The target is an LVIVD repeat protein from Cytophagales. Its binding site combines a largely nonpolar patch of strands and loops with several arginines.

Target sequence: MNRPTNFLLALLLVGTFLTGCMGPDEDEQPFREYYRPVYAAEQLAYRIQVQPARTLQNPGRIYVKDHLLIINERFKGFHLIDNSDPANPQPLLFLEVPGAGNMAMQGSFMYVDNMTDLLTLDLSNLQDIREVNRQKGVFDGRQNYPPMRNVAFECVDPKRGVVVGWEKADMPGKGYECFR

The starting design is a helical minibinder of 65 residues: MKKFSEEEVMLIPAFLQDEDGLDDEIVDDVEEVALNGDEEELKEVFKKYGLDYDRYMKKVKEVLK

Predicted starting complex, target first:
Amino acid sequence: MNRPTNFLLALLLVGTFLTGCMGPDEDEQPFREYYRPVYAAEQLAYRIQVQPARTLQNPGRIYVKDHLLIINERFKGFHLIDNSDPANPQPLLFLEVPGAGNMAMQGSFMYVDNMTDLLTLDLSNLQDIREVNRQKGVFDGRQNYPPMRNVAFECVDPKRGVVVGWEKADMPGKGYECFR
Amino acid sequence: MKKFSEEEVMLIPAFLQDEDGLDDEIVDDVEEVALNGDEEELKEVFKKYGLDYDRYMKKVKEVLK
Repeated sequence: MNRPTNFLLALLLVGTFLTGCMGPDEDEQPFREYYRPVYAAEQLAYRIQVQPARTLQNPGRIYVKDHLLIINERFKGFHLIDNSDPANPQPLLFLEVPGAGNMAMQGSFMYVDNMTDLLTLDLSNLQDIREVNRQKGVFDGRQNYPPMRNVAFECVDPKRGVVVGWEKADMPGKGYECFR
Repeated sequence: MKKFSEEEVMLIPAFLQDEDGLDDEIVDDVEEVALNGDEEELKEVFKKYGLDYDRYMKKVKEVLK
């Protein structure tokens, strides 16, 4: 049999390539992480509480002021630690500040983000921490997205309350609609 | 020589996270410059990361009046 086989084999290879392997340019997963909002009632979200020291979880930014070590627990508040002896740090308390991620200190005054507000606390007496100022709405809009880029997230439903934080979650099988 | 107030040092990283969702490493780098440097150094680190210095600092100043 004279071999049109080279011709037929070439046509089969070309046909196989064209019909079987080149689907639409389907994008790879554009996001490595998925988050969902954590909701609370508004009155709870804007309430500051001093709590006993506890195990550090989800550490955020770290601050040092004199002998005080302050560690953000993202969206939850701050761990205050006596670091007078760096070889033997002593946990003092957990300052619950819903939505918190940033702080600064001047003297005994601590500036923190509580949800959408800029809060000033007087830390001169750790047994009696006082709110001495609150500037409302400084961070308006932050509740609409997680504070990370290149993430997918469950879209915010305002009927469920205010968003006090974001938690990592598994990507839903149906996919996602919100991202940043 | 002008330094930033403690309120400015707090607000800059907060707005960077809110507006641009930048990674903690970038936010920390900018915050360190705000804490320890001057305005020209802060402009340089904003330029390094493609950030709009005037837009952010206008927002910060409006908050602090």

The binder's first helix lays Met10, Leu11, Ala14 and Phe15 against the patch around target Phe139. Acidic binder residues pair with target Arg61, Arg74 and Arg142, and a binder loop meets the backbone of target Arg149. All structures and binding effects described here are computed, and none has been measured in a laboratory. Each round makes one or more replacements in the parent sequence, meaning the best binder so far.

Round 1 changes Asp18 to Glu, and the variant is predicted to bind far more weakly. In the first helix, Asp18 lies against target Arg142 and forms a salt bridge with it, while its backbone hydrogen-bonds to target Arg180. Glutamate yields no reliable model of the complex. It keeps the charge but is one methylene longer, which suggests that reach matters here.

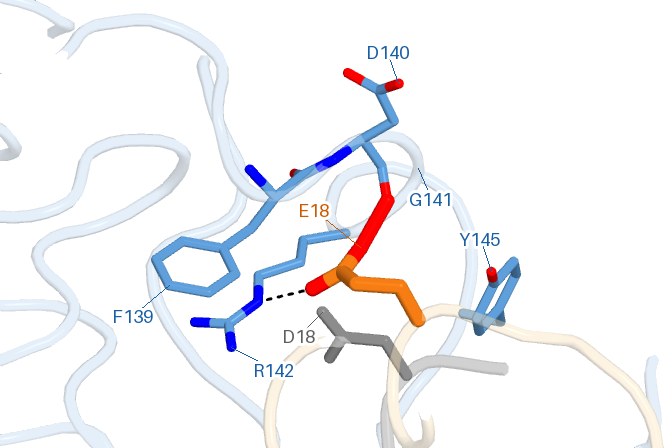
Asp18 to Glu, with the old side chain in gray, the new one in orange and target residues, including Phe139, Arg142 and Tyr145, in blue. In every panel, a dashed line is a polar contact in that particular model; the discussion ignores those that don't recur across predictions.

In round 2, Leu11 to Phe is predicted to bind much more weakly. Leu11 rests on target Phe139 from the first helix, and with phenylalanine the binder cannot be placed with confidence. Both side chains are hydrophobic, so the larger, rigid ring may simply be the wrong shape.

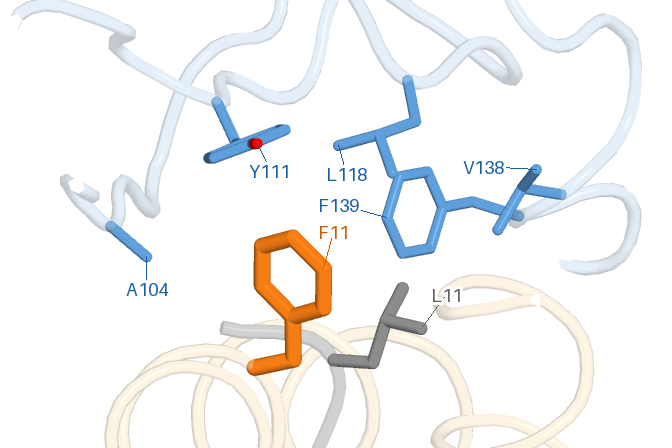
Leu11 to Phe, with target Tyr111, Leu118, Val138 and Phe139.

Round 3 combines Glu7 to Gln with Glu31 to His, and the design is predicted to bind more tightly. Gln7 keeps the first helix's contact with target Tyr111. In the second helix, His31 packs against target Arg61, where glutamate made a salt bridge. Shedding two charges may make these surfaces easier to bury, though neither replacement is tested alone. Both enter the parent sequence.

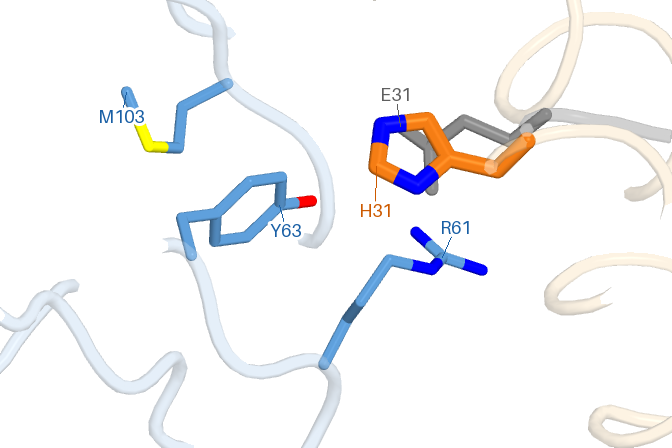
Glu31 to His, with target Arg61, Tyr63 and Met103.

Ala14 to Met and Asp18 to Pro come together in round 4, giving a variant predicted to bind far more weakly. Ala14 fits against target Asn102 and Phe139 in the parent sequence, but the variant has no dependable bound structure. Methionine could crowd that spot, while proline removes the charge facing target Arg142 and could distort the helix.

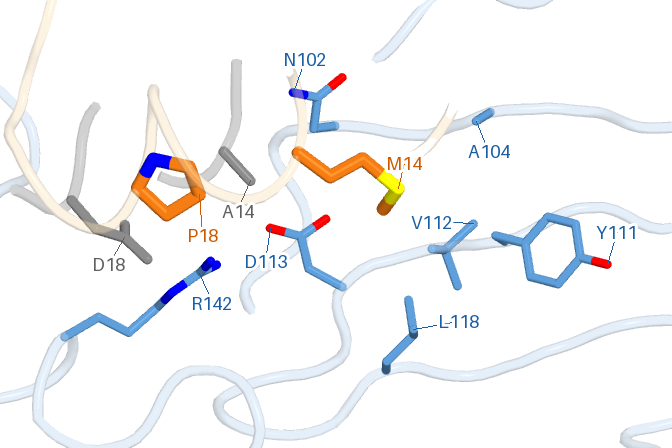
Ala14 to Met and Asp18 to Pro, with target Asn102, Asp113 and Arg142.

Round 5 tries Met10 to Phe with Ala14 to Thr, and the pair is predicted to bind more weakly. Met10 lies across target Asn102, Met103, Ala104, Val112, Asp113 and Leu118. Phenylalanine trades target Ala104 for Tyr111 and Phe139. Thr14 stays against target Phe139 and hydrogen-bonds to target Asn102, and binder His31 gains a hydrogen bond to target Arg61. These contacts do not explain the decline.

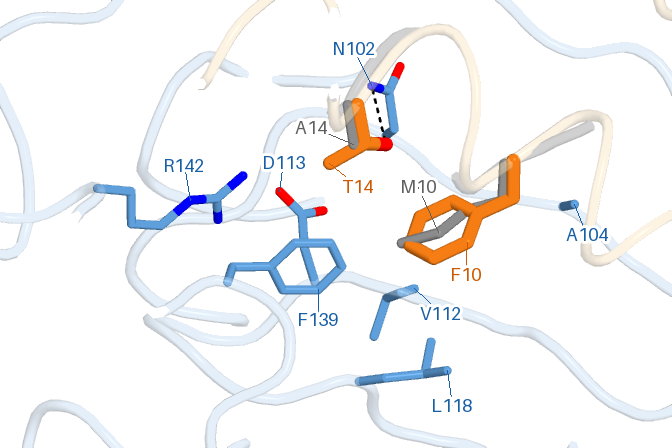
Met10 to Phe and Ala14 to Thr, with target Asn102, Leu118 and Phe139.

With Glu6 to Val and Asp18 to Ala, the round 6 design is predicted to bind much more weakly. Early in the first helix, Val6 keeps glutamate's contacts with target Met105, Gln106 and Tyr111 and adds Ala104. Ala18, however, hardly reaches target Arg142. The lost salt bridge is the likelier cause, given the sensitivity of position 18 in round 1.

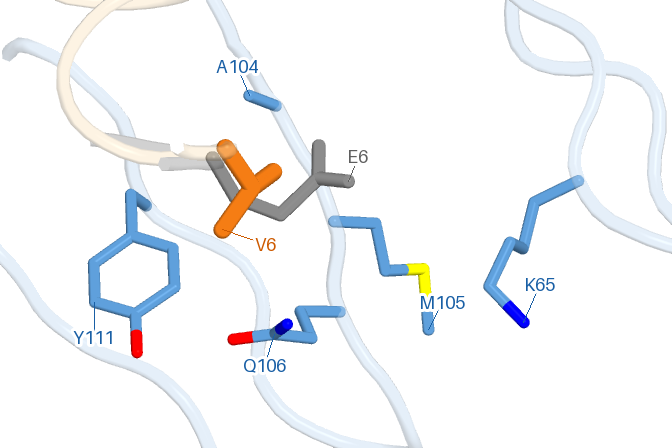
Glu6 to Val, with target Ala104, Met105, Gln106 and Tyr111.

Round 7 tests Met10 to Phe alone, which is predicted to bind far more weakly. No trustworthy complex emerges, perhaps because a rigid ring cannot follow the target's strands as flexible methionine does. Round 5 has the same parent sequence, so Thr14 appears to soften the penalty of phenylalanine.

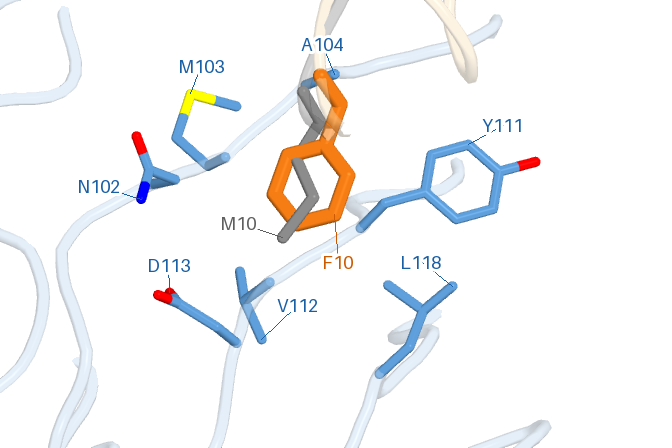
Met10 to Phe, with target Met103, Ala104, Val112 and Leu118.

In round 8, Met10 to Asp is predicted to bind much more weakly, and the binder's placement is again uncertain. A short, charged side chain probably cannot reproduce methionine's broad packing, and it may also be repelled by target Asp113.

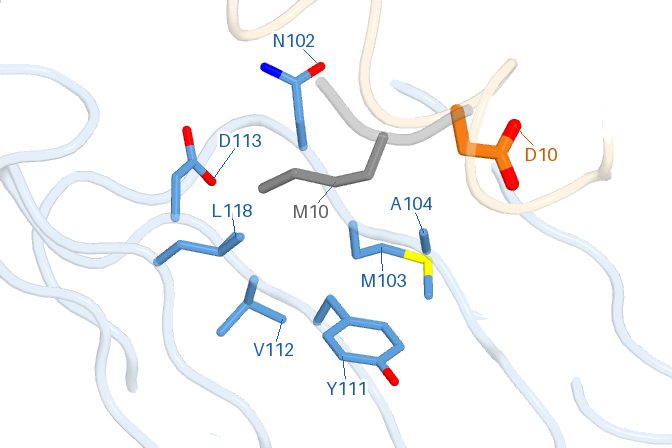
Met10 to Asp, with target Asn102, Val112, Asp113 and Leu118.

Round 9 pairs Asp18 to Asn with Asp28 to Glu, and the result is predicted to bind more weakly. Asn18 preserves the packing against target Arg142 and the backbone bond to target Arg180, but a neutral hydrogen bond replaces the salt bridge. In the second helix, Glu28 only grazes target Arg61, with which aspartate formed a salt bridge. Either lost charge pair could account for the outcome.

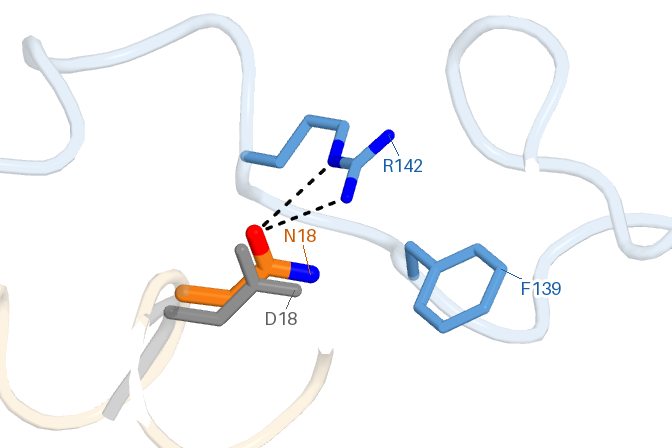
Asp18 to Asn, with target Phe139 and Arg142.

The replacement in round 10 is Leu22 to Glu, and the design is predicted to bind more tightly. Leu22, in the loop after the first helix, has no consistent partner on the target. Glutamate lies along target Arg149 and forms a salt bridge with it, and binder Asp18 picks up contact with target Phe139. The gain plausibly comes from adding a charge pair beside the existing backbone bond between binder Gly21 and that arginine. Glu22 is carried forward.

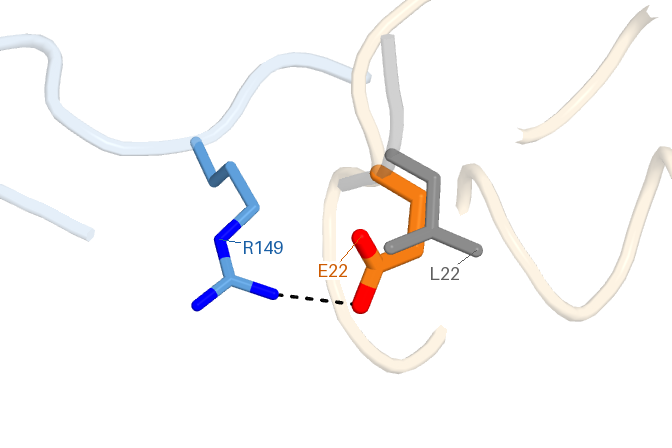
Leu22 to Glu, with target Arg149.

Round 11 changes Asp24 to Gln, which is predicted to bind more weakly. Asp24 ties the second helix to target Arg74 through a salt bridge, whereas glutamine merely brushes target Arg61. Binder Gln17 also loses its hydrogen bond to target Asn102, and binder His31 its contact with target Tyr63. The charge pair may therefore help seat neighboring parts of the binder.

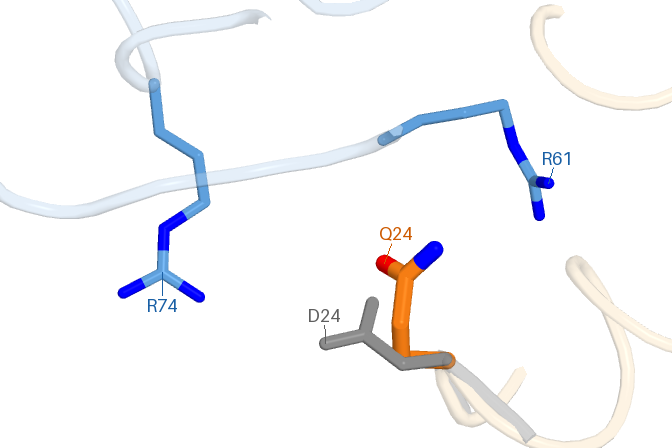
Asp24 to Gln, with target Arg61 and Arg74.

In round 12, Glu22 to Val is predicted to bind more weakly. Valine scarcely meets target Arg149 and cannot form the salt bridge. Binder Met10 and Asp18 also lose contact with target Phe139, and Asp18 gives up its backbone bond to target Arg180. Both leucine and valine fare worse than glutamate here, which points to the value of the charge.

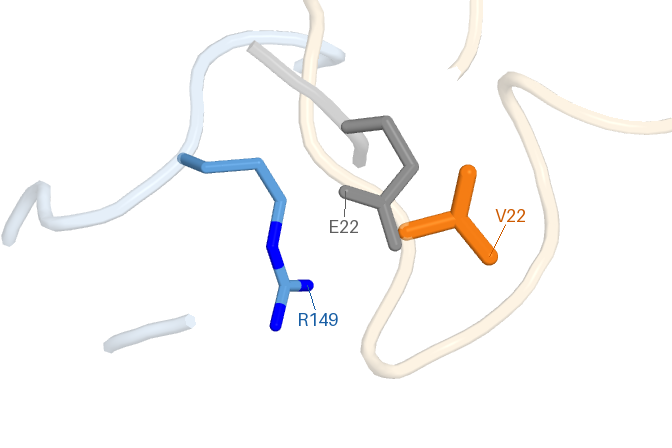
Glu22 to Val, with target Arg149.

Round 13 brings Glu6 to Met and Gln7 to Ile, and together they are predicted to bind more tightly. Met6 retains the contacts with target Met105, Gln106 and Tyr111 and extends to Ala104. Ile7 stays against target Tyr111, which binder Met10 now touches too. Nonpolar side chains likely cover this strand surface at a lower cost in lost hydration, although the contribution of each is unknown. Both join the parent sequence.

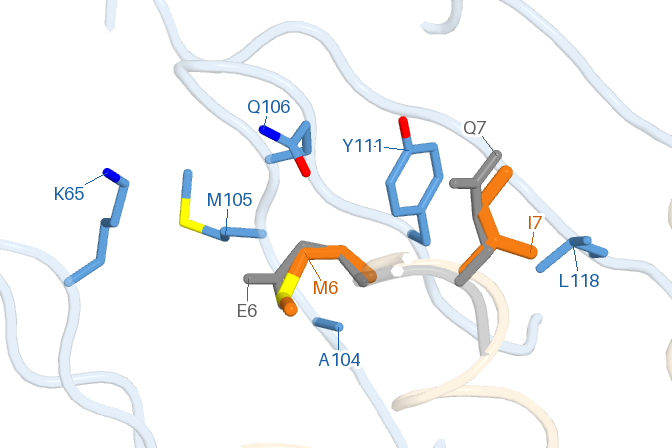
Glu6 to Met and Gln7 to Ile, with target Ala104, Met105, Gln106 and Tyr111.

Round 14 makes the replacements Asp20 to Gly and Val63 to His, and the variant is predicted to bind far more weakly. Asp20, at the end of the first helix, has only marginal contact with target Arg149 and Arg180. Glycine gains a backbone hydrogen bond to target Arg149, but binder Glu22 loses its salt bridge there. In the fourth helix, His63 still touches target Val138 but lacks valine's backbone bond to target Gln135. A looser helix end, a poorer fit at position 63, or both could be responsible.

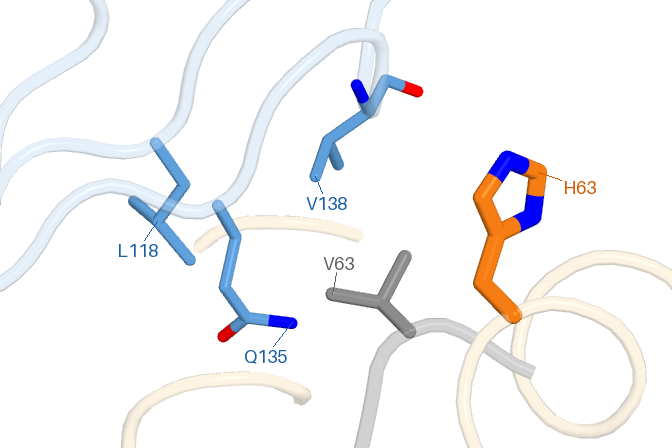
Val63 to His, with target Leu118, Gln135 and Val138.

In round 15, Met10 to Phe with Val63 to Tyr is predicted to bind much more weakly. Phe10 touches the same target residues as methionine, while the binder's new Tyr63 keeps contact with target Val138 and loses the backbone bond to target Gln135. Binder Ile7 and Leu11 gain contact with target Leu118, and Leu11 leaves target Phe139. The two rings may shift how the binder sits. Since Phe10 is unfavorable alone in round 7, the tyrosine's share is unclear.

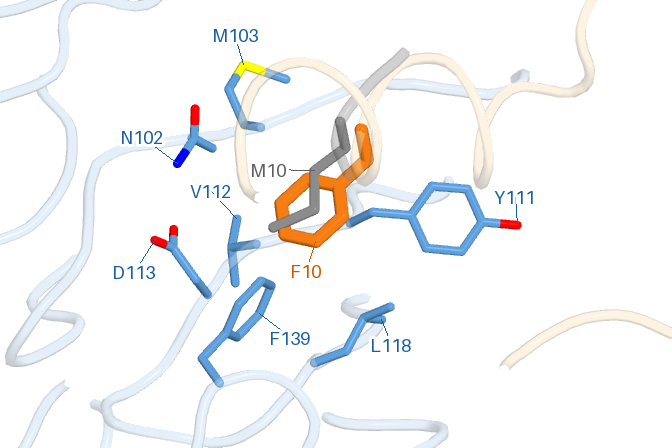
Met10 to Phe, with target Asn102, Tyr111, Leu118 and Phe139.

The best design overall comes from round 13. It carries Glu6 to Met, Glu7 to Ile (by way of Gln), Leu22 to Glu and Glu31 to His. Its interface is modelled with confidence, and it is predicted to bind far more tightly than the starting design.

Final sequence: MKKFSMIEVMLIPAFLQDEDGEDDEIVDDVHEVALNGDEEELKEVFKKYGLDYDRYMKKVKEVLK

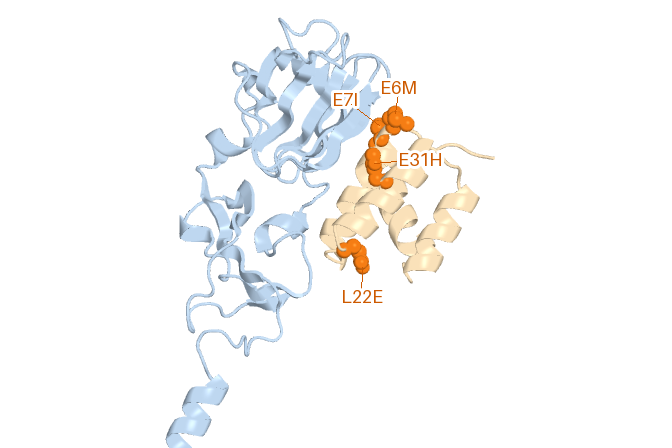
The whole final complex, with the target in pale blue, the binder in pale orange and the side chains that differ from the start as orange spheres.

Against this target, the predictions favor a helix with a closely fitted nonpolar face. Binder Met6 and Ile7 cover the area around target Tyr111, flexible Met10 spreads across the strands, and binder Leu11, Ala14 and Phe15 meet target Phe139. Binder Val63 adds packing on target Val138 and a backbone bond to target Gln135.

Around that face, they favor acids that pair with the target's arginines: binder Asp18 with Arg142, Glu22 with Arg149, Asp24 with Arg74 and, less certainly, Asp28 with Arg61. Binder position 31 can do without its salt bridge, with histidine packing on target Arg61 and Tyr63.

In the binder, the predictions argue against phenylalanine at positions 10 and 11, aspartate at 10, a longer acid at 18 and loss of the charge at 22 or 24. Neutral residues at 18, methionine at 14, glycine at 20 and rings at 63 also look unfavorable, though they appear only in paired replacements. Extra contacts alone do not ensure tighter predicted binding, and the shape, length and charge of each side chain seem to matter more.